Q: What is the target, and where does the binder sit?

A: It is an N-acetylmuramoyl-L-alanine amidase from Lysinibacillus. A helical minibinder of 91 residues lies against a site made mostly of loops. All structures and binding effects here are computed, not measured.

Q: The target sequence is: MAFKMKYSIGTDYLPKGTSRRSGIKVNKVHFIVLHDVGNDGYNKTTEHRNGTTARGNINYYKNSPNEFASAHTFIDDKEILECIPVITGTPEKAWHVLYNKTVDNQIYGVDANDAAIGVELCYYPEDKARSIKAYQKYIWYCAYLAFYFGLDPLKCFSGHEKLDPGRKADPSNGLKWINKTTEQCIKDIIAEYNECTGKSDSIAQSSPQTAPSSEVIGIATVKVASLNVRTEARFNAPIVKTIRKGQAYKVFEKKNGLYRIGQSQWCSAGEAFVTFKSISHIGVIEILVDSLNVRNAPDFHAPILKTVSKNTELKVFKKENGMYNLGGNHWCSAGEKYVKFIRA

The starting binder, our first reference, is: MTKEEILDAIMEALRNLGEAMQDVLAGKEPPEEAQKELKNFKKALKLNPKAYKIYEPVIDKYVDKDLTKEDVAELYKELLKSRKKANKANQ

Structure prediction before any mutation:
Amino acid sequence: MAFKMKYSIGTDYLPKGTSRRSGIKVNKVHFIVLHDVGNDGYNKTTEHRNGTTARGNINYYKNSPNEFASAHTFIDDKEILECIPVITGTPEKAWHVLYNKTVDNQIYGVDANDAAIGVELCYYPEDKARSIKAYQKYIWYCAYLAFYFGLDPLKCFSGHEKLDPGRKADPSNGLKWINKTTEQCIKDIIAEYNECTGKSDSIAQSSPQTAPSSEVIGIATVKVASLNVRTEARFNAPIVKTIRKGQAYKVFEKKNGLYRIGQSQWCSAGEAFVTFKSISHIGVIEILVDSLNVRNAPDFHAPILKTVSKNTELKVFKKENGMYNLGGNHWCSAGEKYVKFIRA
Amino acid sequence: MTKEEILDAIMEALRNLGEAMQDVLAGKEPPEEAQKELKNFKKALKLNPKAYKIYEPVIDKYVDKDLTKEDVAELYKELLKSRKKANKANQ
Repeated sequence: MAFKMKYSIGTDYLPKGTSRRSGIKVNKVHFIVLHDVGNDGYNKTTEHRNGTTARGNINYYKNSPNEFASAHTFIDDKEILECIPVITGTPEKAWHVLYNKTVDNQIYGVDANDAAIGVELCYYPEDKARSIKAYQKYIWYCAYLAFYFGLDPLKCFSGHEKLDPGRKADPSNGLKWINKTTEQCIKDIIAEYNECTGKSDSIAQSSPQTAPSSEVIGIATVKVASLNVRTEARFNAPIVKTIRKGQAYKVFEKKNGLYRIGQSQWCSAGEAFVTFKSISHIGVIEILVDSLNVRNAPDFHAPILKTVSKNTELKVFKKENGMYNLGGNHWCSAGEKYVKFIRA
Repeated sequence: MTKEEILDAIMEALRNLGEAMQDVLAGKEPPEEAQKELKNFKKALKLNPKAYKIYEPVIDKYVDKDLTKEDVAELYKELLKSRKKANKANQ
């Protein structure tokens, strides 16, 4: 709710229990597939009947409920409509990419039909101004999906054409009419994400080897009119700035009851001050000892990569051989003397 | 397999079959691709004997036939009819 809400998100749900909408839930949203409606060459002389607008495309789905494909959201110059729940309900799966025949499993480790939201761009070949209005809503909605689900906007977007090259050309079919490529569209979505979330996430994108982690553990949204941001993880550290109600920040670390939201930028983690939404993981640990070894494999004899200090909170992705995975090749003891585990 | 997992497997196979049939009708693929996916759909349908009975007439007619493009067009129409029956049976 702290994202800059430029547009309303409406519903026009398909009947459940059909080939278009099964009601099967998505366990976890991993990425977003960029689609377009692909009908500029379909019926140019009569306008694609019921298919040139968001509601028109959804009506086509409703009138052909036994057909074999679907998508979540249609976006035109006037509105954003979810026909299969995403933001407007508990996410359900759609069948918008070929199963087990496309490169999504190689890129994301999951199948698009199981784990991705399919967003359809309506477009108007002979009405560029109208197509641009649709596009503006499209990039905003895709950016909002990345924010809402805690996804990395630098990695979570793929055109259908990238997943199924040689067979599919969307969203380029629509984008060409406004002189955009899919690469430019993704850059525009990232720019929209940055605008709607504030500048702090651009500053926080660093990759130091020995510095604090640059991996995002969640999103903190400010609940109070003004919240102090401090230079260190201490409530008596110097204030570097204040942040305001409704602003949302990527969180990279929690320590001593504070969230790190940028380089040398820490704000209170108190529930009275921020709402925190974690990225999917199996749990969080708090370090109970002054120094805990982080090793390069789940083996107590593996080389030590670094240490982590007492009161540091870290997300955990896996447990193996009495050790917690902290991301990639980073492993620490799961022993209760060393860490307090809180299941996610 | 849970009921949900079985439904998912059947729908994924049906999705792939639908796309293969459309590609054949558009002249992008030979009819053999639709036959291949029809065999995959038959295999998935066997996970649910009630669903298999609904589709069995269309499966048996086409699964072992050397398909023409015209056969694929008829298969498409007949699958939509069978799908309509399957949707009613789930209501």

What happens on changing binder arginine 15 to phenylalanine?

A: Predicted binding is greatly improved, and this variant becomes the reference. In helix 1, Arg15 touches target Ala69 and Trp95 and hydrogen-bonds to the backbone of Trp95 and His96. The ring gives up those bonds but extends the packing to target His96, Val97 and Leu98, suggesting that a well-fitted nonpolar group suits this patch.

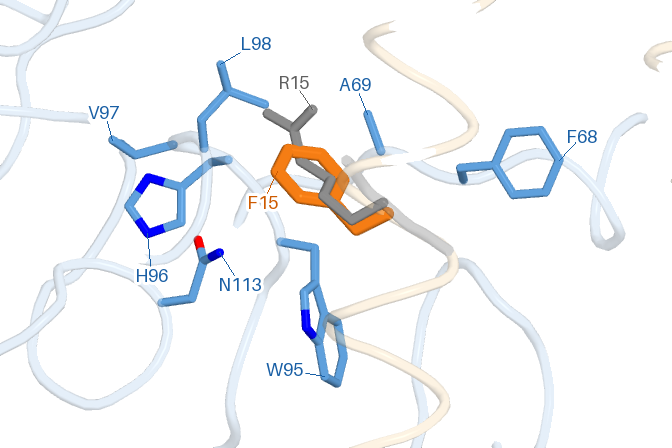
Arginine 15 to phenylalanine, with the old side chain gray, the new one orange, and target residues including Ala69, Trp95 and Leu98 blue. These views use one predicted model apiece and draw its polar contacts as dashes; the text follows the consensus of the predictions, so the two can differ.

Q: And leucine 7 to threonine, earlier in that helix?

A: The swap is predicted to be tolerated, with no gain, so the reference stays. Leucine rests against target Ile24, which threonine hardly reaches, so that contact seems to matter little.

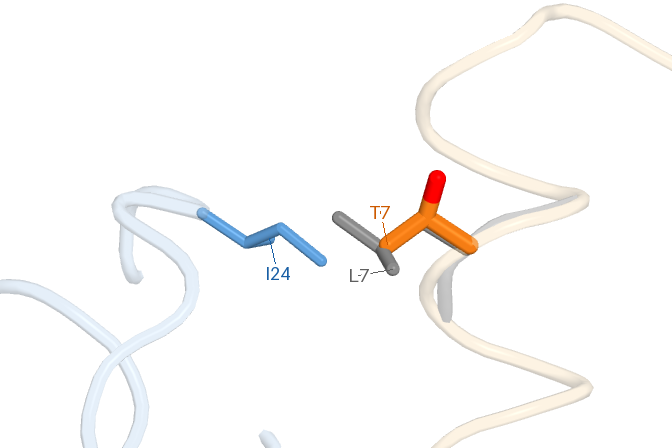
Leucine 7 to threonine beside target Ile24, with the old binder overlaid on the new pose.

Q: What about phenylalanine 15 to methionine?

A: It ranks far worse. Methionine keeps target Trp95, His96 and Val97 but loses Ala69 and Leu98. Being nonpolar is apparently not enough, and a flexible, unbranched chain may fit poorly.

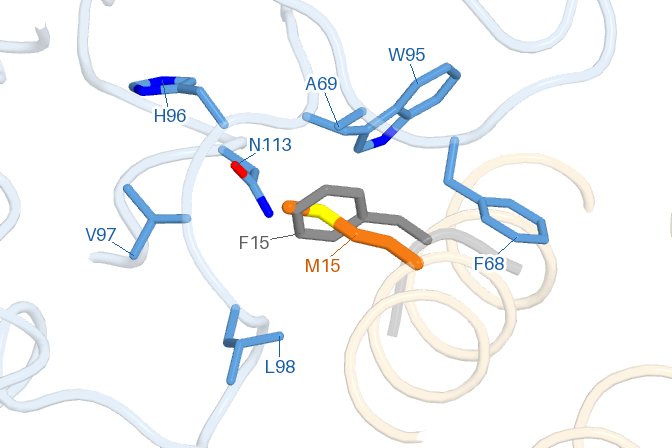
Phenylalanine 15 to methionine among target Ala69, Trp95, His96, Val97 and Leu98.

Q: How does glutamate 12 to lysine fare?

A: It is predicted to strengthen binding and is carried forward. This helix 1 position lies between opposite target charges: glutamate pairs with Lys93 while close to Asp114, and lysine pairs with Asp114 while close to Lys93. Both touch target Tyr99. The positive charge may fit better because binder Asp8 already pairs with Lys93 and puts a negative charge near Asp114.

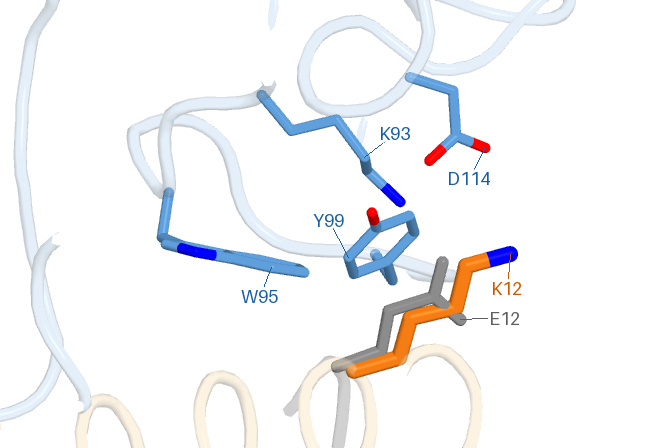
Glutamate 12 to lysine with target Lys93, Trp95, Tyr99 and Asp114.

Q: What of phenylalanine 15 to leucine together with arginine 83 to asparagine?

A: The pair is superior by the score, and both swaps enter the reference. Leu15 keeps only target Ala69 and Trp95 from the ring's broader footprint. In helix 4, Asn83 still touches target Asn66 and trades arginine's hydrogen bond to Ser19 for one to the Asn66 backbone. Binder Glu19 and Gln22 also gain contact with target Phe68. Neither swap can be credited alone.

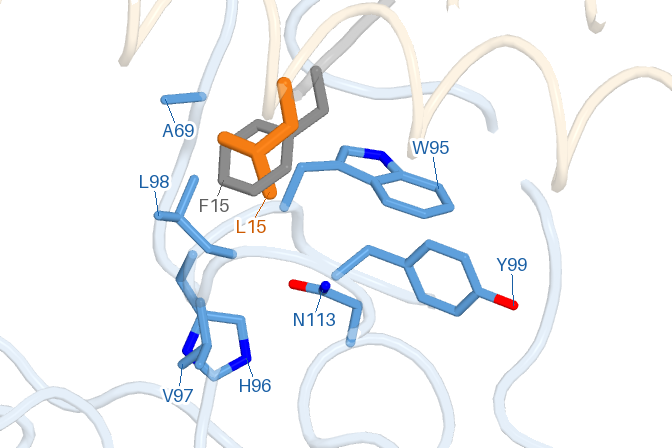
Phenylalanine 15 to leucine near target Ala69, Trp95, Leu98 and Tyr99.

Q: And glutamate 19 to phenylalanine?

A: Predicted binding is reduced. Glu19, in helix 1, lies against target Phe68 and Leu98 and forms a salt bridge with Arg167. The ring touches target Ala69, His96, Leu98 and Arg167, but this packing probably cannot repay the lost charge pair.

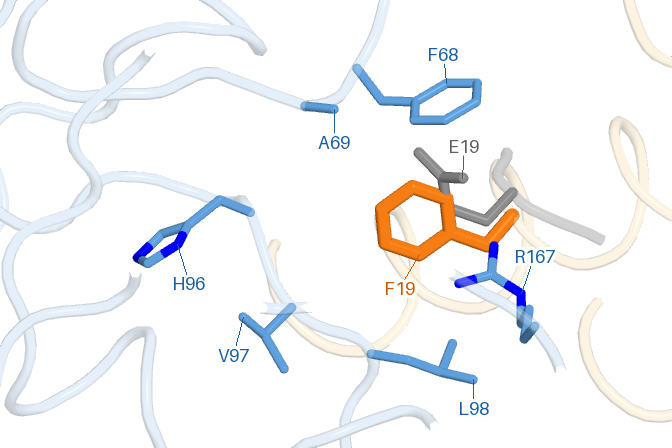
Glutamate 19 to phenylalanine with target Phe68, His96, Leu98 and Arg167.

Q: What does asparagine 16 to tryptophan do?

A: It is predicted to be highly damaging. From helix 1, Asn16 touches target Leu98 and Tyr99 and hydrogen-bonds to the Tyr99 backbone. Tryptophan meets target Tyr99 and Asn100 without that bond. Binder Met11, Lys12 and Leu15 also lose contacts, suggesting that the bulk disturbs how the helix sits.

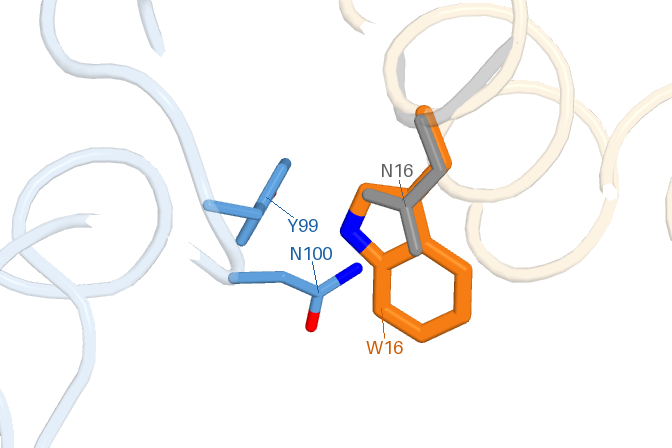
Asparagine 16 to tryptophan beside target Tyr99 and Asn100, with the old binder overlaid on the new pose.

Q: How about glutamate 37 to asparagine with asparagine 87 to histidine?

A: This variant is far inferior by the score. In helix 2, position 37 loses its salt bridge to target Lys101 and finds no lasting partner. In helix 4, His87 keeps hydrogen bonds to target Ser19 and Asn66 but drops the one to the Pro65 backbone. Either loss could contribute.

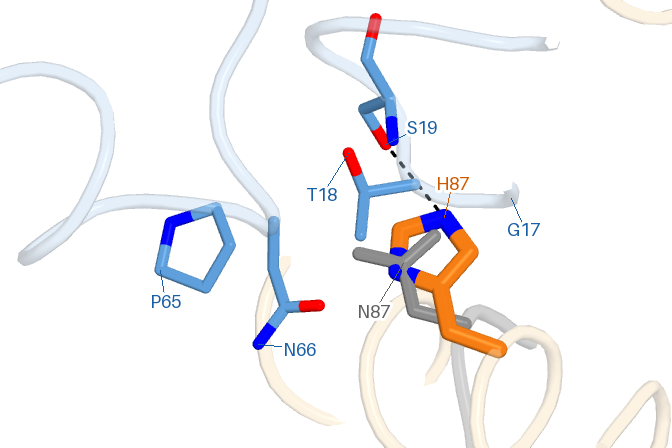
Asparagine 87 to histidine among target Thr18, Ser19, Pro65 and Asn66.

Q: And asparagine 83 to threonine?

A: Predicted binding is essentially unchanged, and Asn83 stays. Threonine still touches target Asn66 but lacks the backbone hydrogen bond. That bond may be dispensable, or rearranged packing around target Phe68 may compensate.

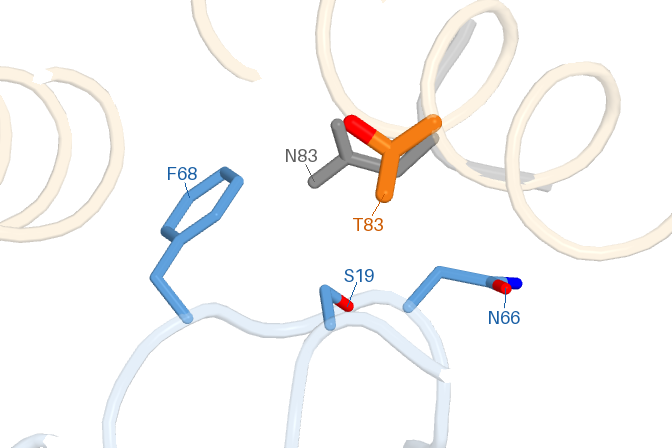
Asparagine 83 to threonine with target Ser19, Asn66 and Phe68.

Q: What comes of lysine 12 to leucine plus glutamine 22 to phenylalanine?

A: Together they are predicted to weaken binding sharply. Leu12 touches target Trp95, Tyr99 and Asn113 but cannot form the salt bridge with Asp114. Further along helix 1, Phe22 meets target Phe68, as glutamine does. The missing charge pair is a plausible cause, though the two effects cannot be separated.

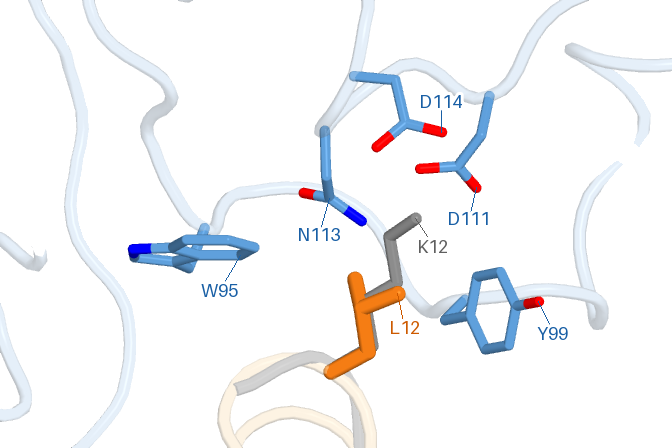
Lysine 12 to leucine near target Trp95, Tyr99, Asn113 and Asp114.

Q: And glutamate 4 to glycine with glutamate 19 to histidine?

A: The combination ranks far worse. Gly4, early in helix 1, all but loses contact with target Ile24, and glycine generally destabilizes helices. His19 keeps target Leu98 but loses Phe68 and the Arg167 salt bridge. This fits a preference for an acid at position 19, although glycine may share the blame.

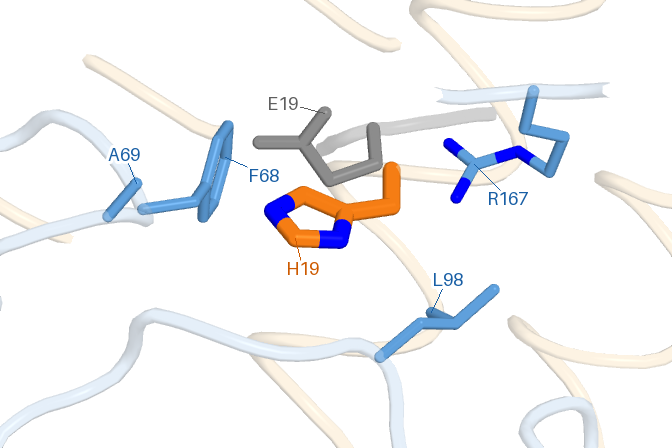
Glutamate 19 to histidine with target Phe68, Ala69, Leu98 and Arg167.

Q: How does methionine 11 to leucine compare?

A: It ranks about level with the reference, which keeps Met11. From helix 1, methionine touches target Ser19, Ser22 and Trp95. Leucine retains Ser19 and Trp95, which appears sufficient.

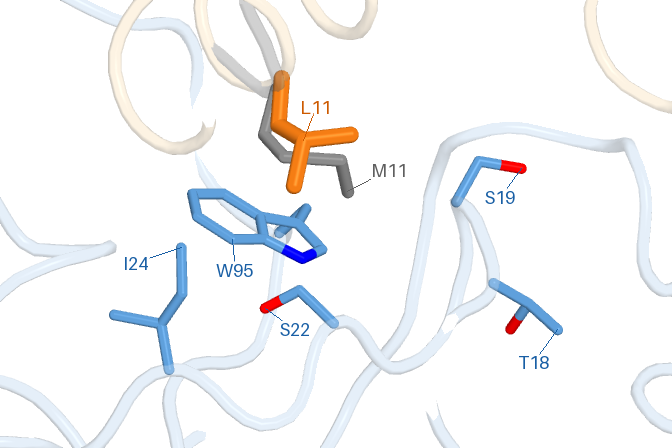
Methionine 11 to leucine beside target Ser19, Ser22 and Trp95.

Q: What about aspartate 23 to isoleucine?

A: Predicted binding is greatly reduced. Asp23, in helix 1, forms a salt bridge with target Arg167, whereas isoleucine merely rests against it. As at position 19, nonpolar contact seems a poor substitute for an opposite charge.

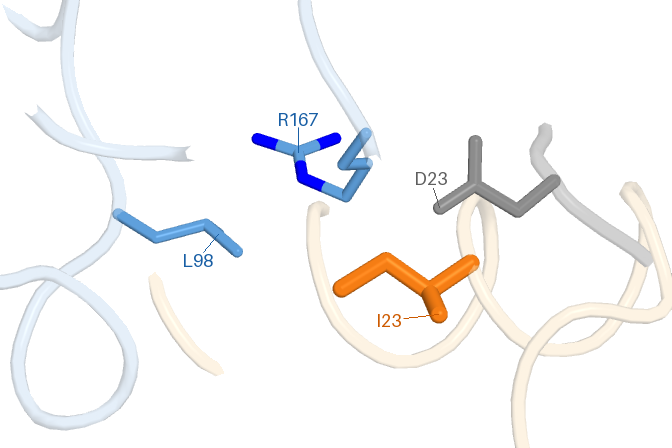
Aspartate 23 to isoleucine with target Leu98 and Arg167.

Q: And methionine 11 to valine?

A: That is predicted to be very damaging. Valine keeps target Trp95 but exchanges Ser19 and Ser22 for Ile24. The binder shifts, and its Asn16 loses the hydrogen bond to the target Tyr99 backbone. Since leucine is tolerated, valine's shorter reach or its branching next to the backbone may be the problem.

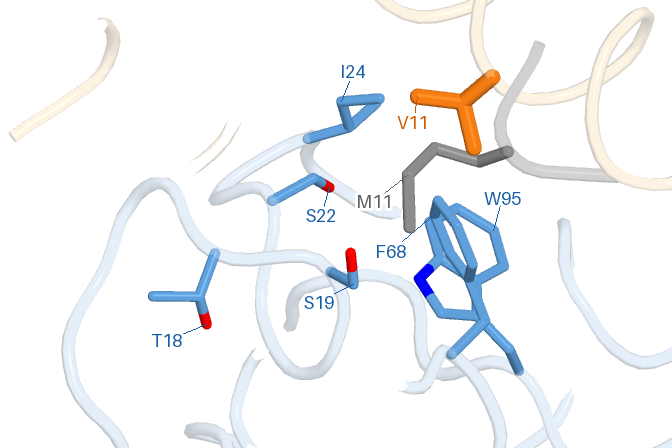
Methionine 11 to valine among target Ser19, Ser22, Ile24 and Trp95.

Q: What does aspartate 8 to leucine give?

A: A variant inferior by the score. Leu8, in helix 1, lies against target Ile24 and Trp95 and removes a negative charge near Asp114, but forfeits the salt bridge to Lys93. That pairing apparently outweighs both gains.

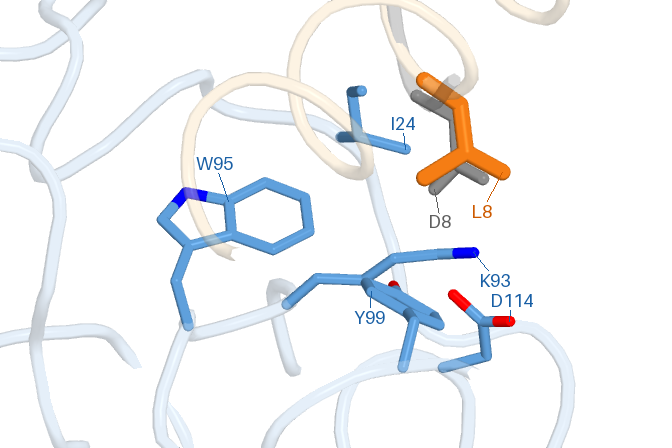
Aspartate 8 to leucine near target Ile24, Lys93, Trp95 and Asp114.

Q: Which design ranks best overall?

A: The reference carrying Lys12, Leu15 and Asn83. It ranks far better than the start, and its interface is predicted with confidence. Its sequence is: MTKEEILDAIMKALLNLGEAMQDVLAGKEPPEEAQKELKNFKKALKLNPKAYKIYEPVIDKYVDKDLTKEDVAELYKELLKSNKKANKANQ

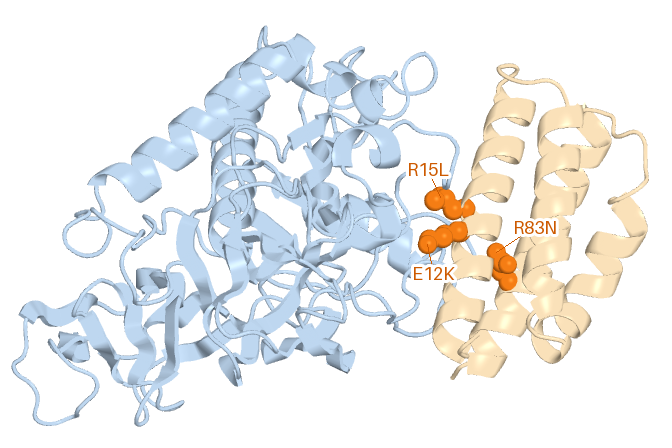
The whole final complex, with the target pale blue, the binder pale orange, and side chains that differ from the start as orange spheres.

Q: So what does this target want from a binder?

A: The predictions favor a helix 1 with a nonpolar center and matched charges around it. Against target Trp95, they favor methionine or leucine at binder position 11, and at 15 phenylalanine or, alongside Asn83, leucine. A small polar Asn16 reaches the target Tyr99 backbone. Binder Asp8 and Lys12 pair with target Lys93 and Asp114 respectively, and binder Glu19 and Asp23 with target Arg167.

On the other helices, binder Glu37 and Asn87 look worth keeping, though the evidence covers them only jointly. Positions 7 and 83 both accept threonine. The predictions disfavor valine at 11, arginine or methionine at 15, tryptophan at 16, and trading salt bridges for nonpolar contact.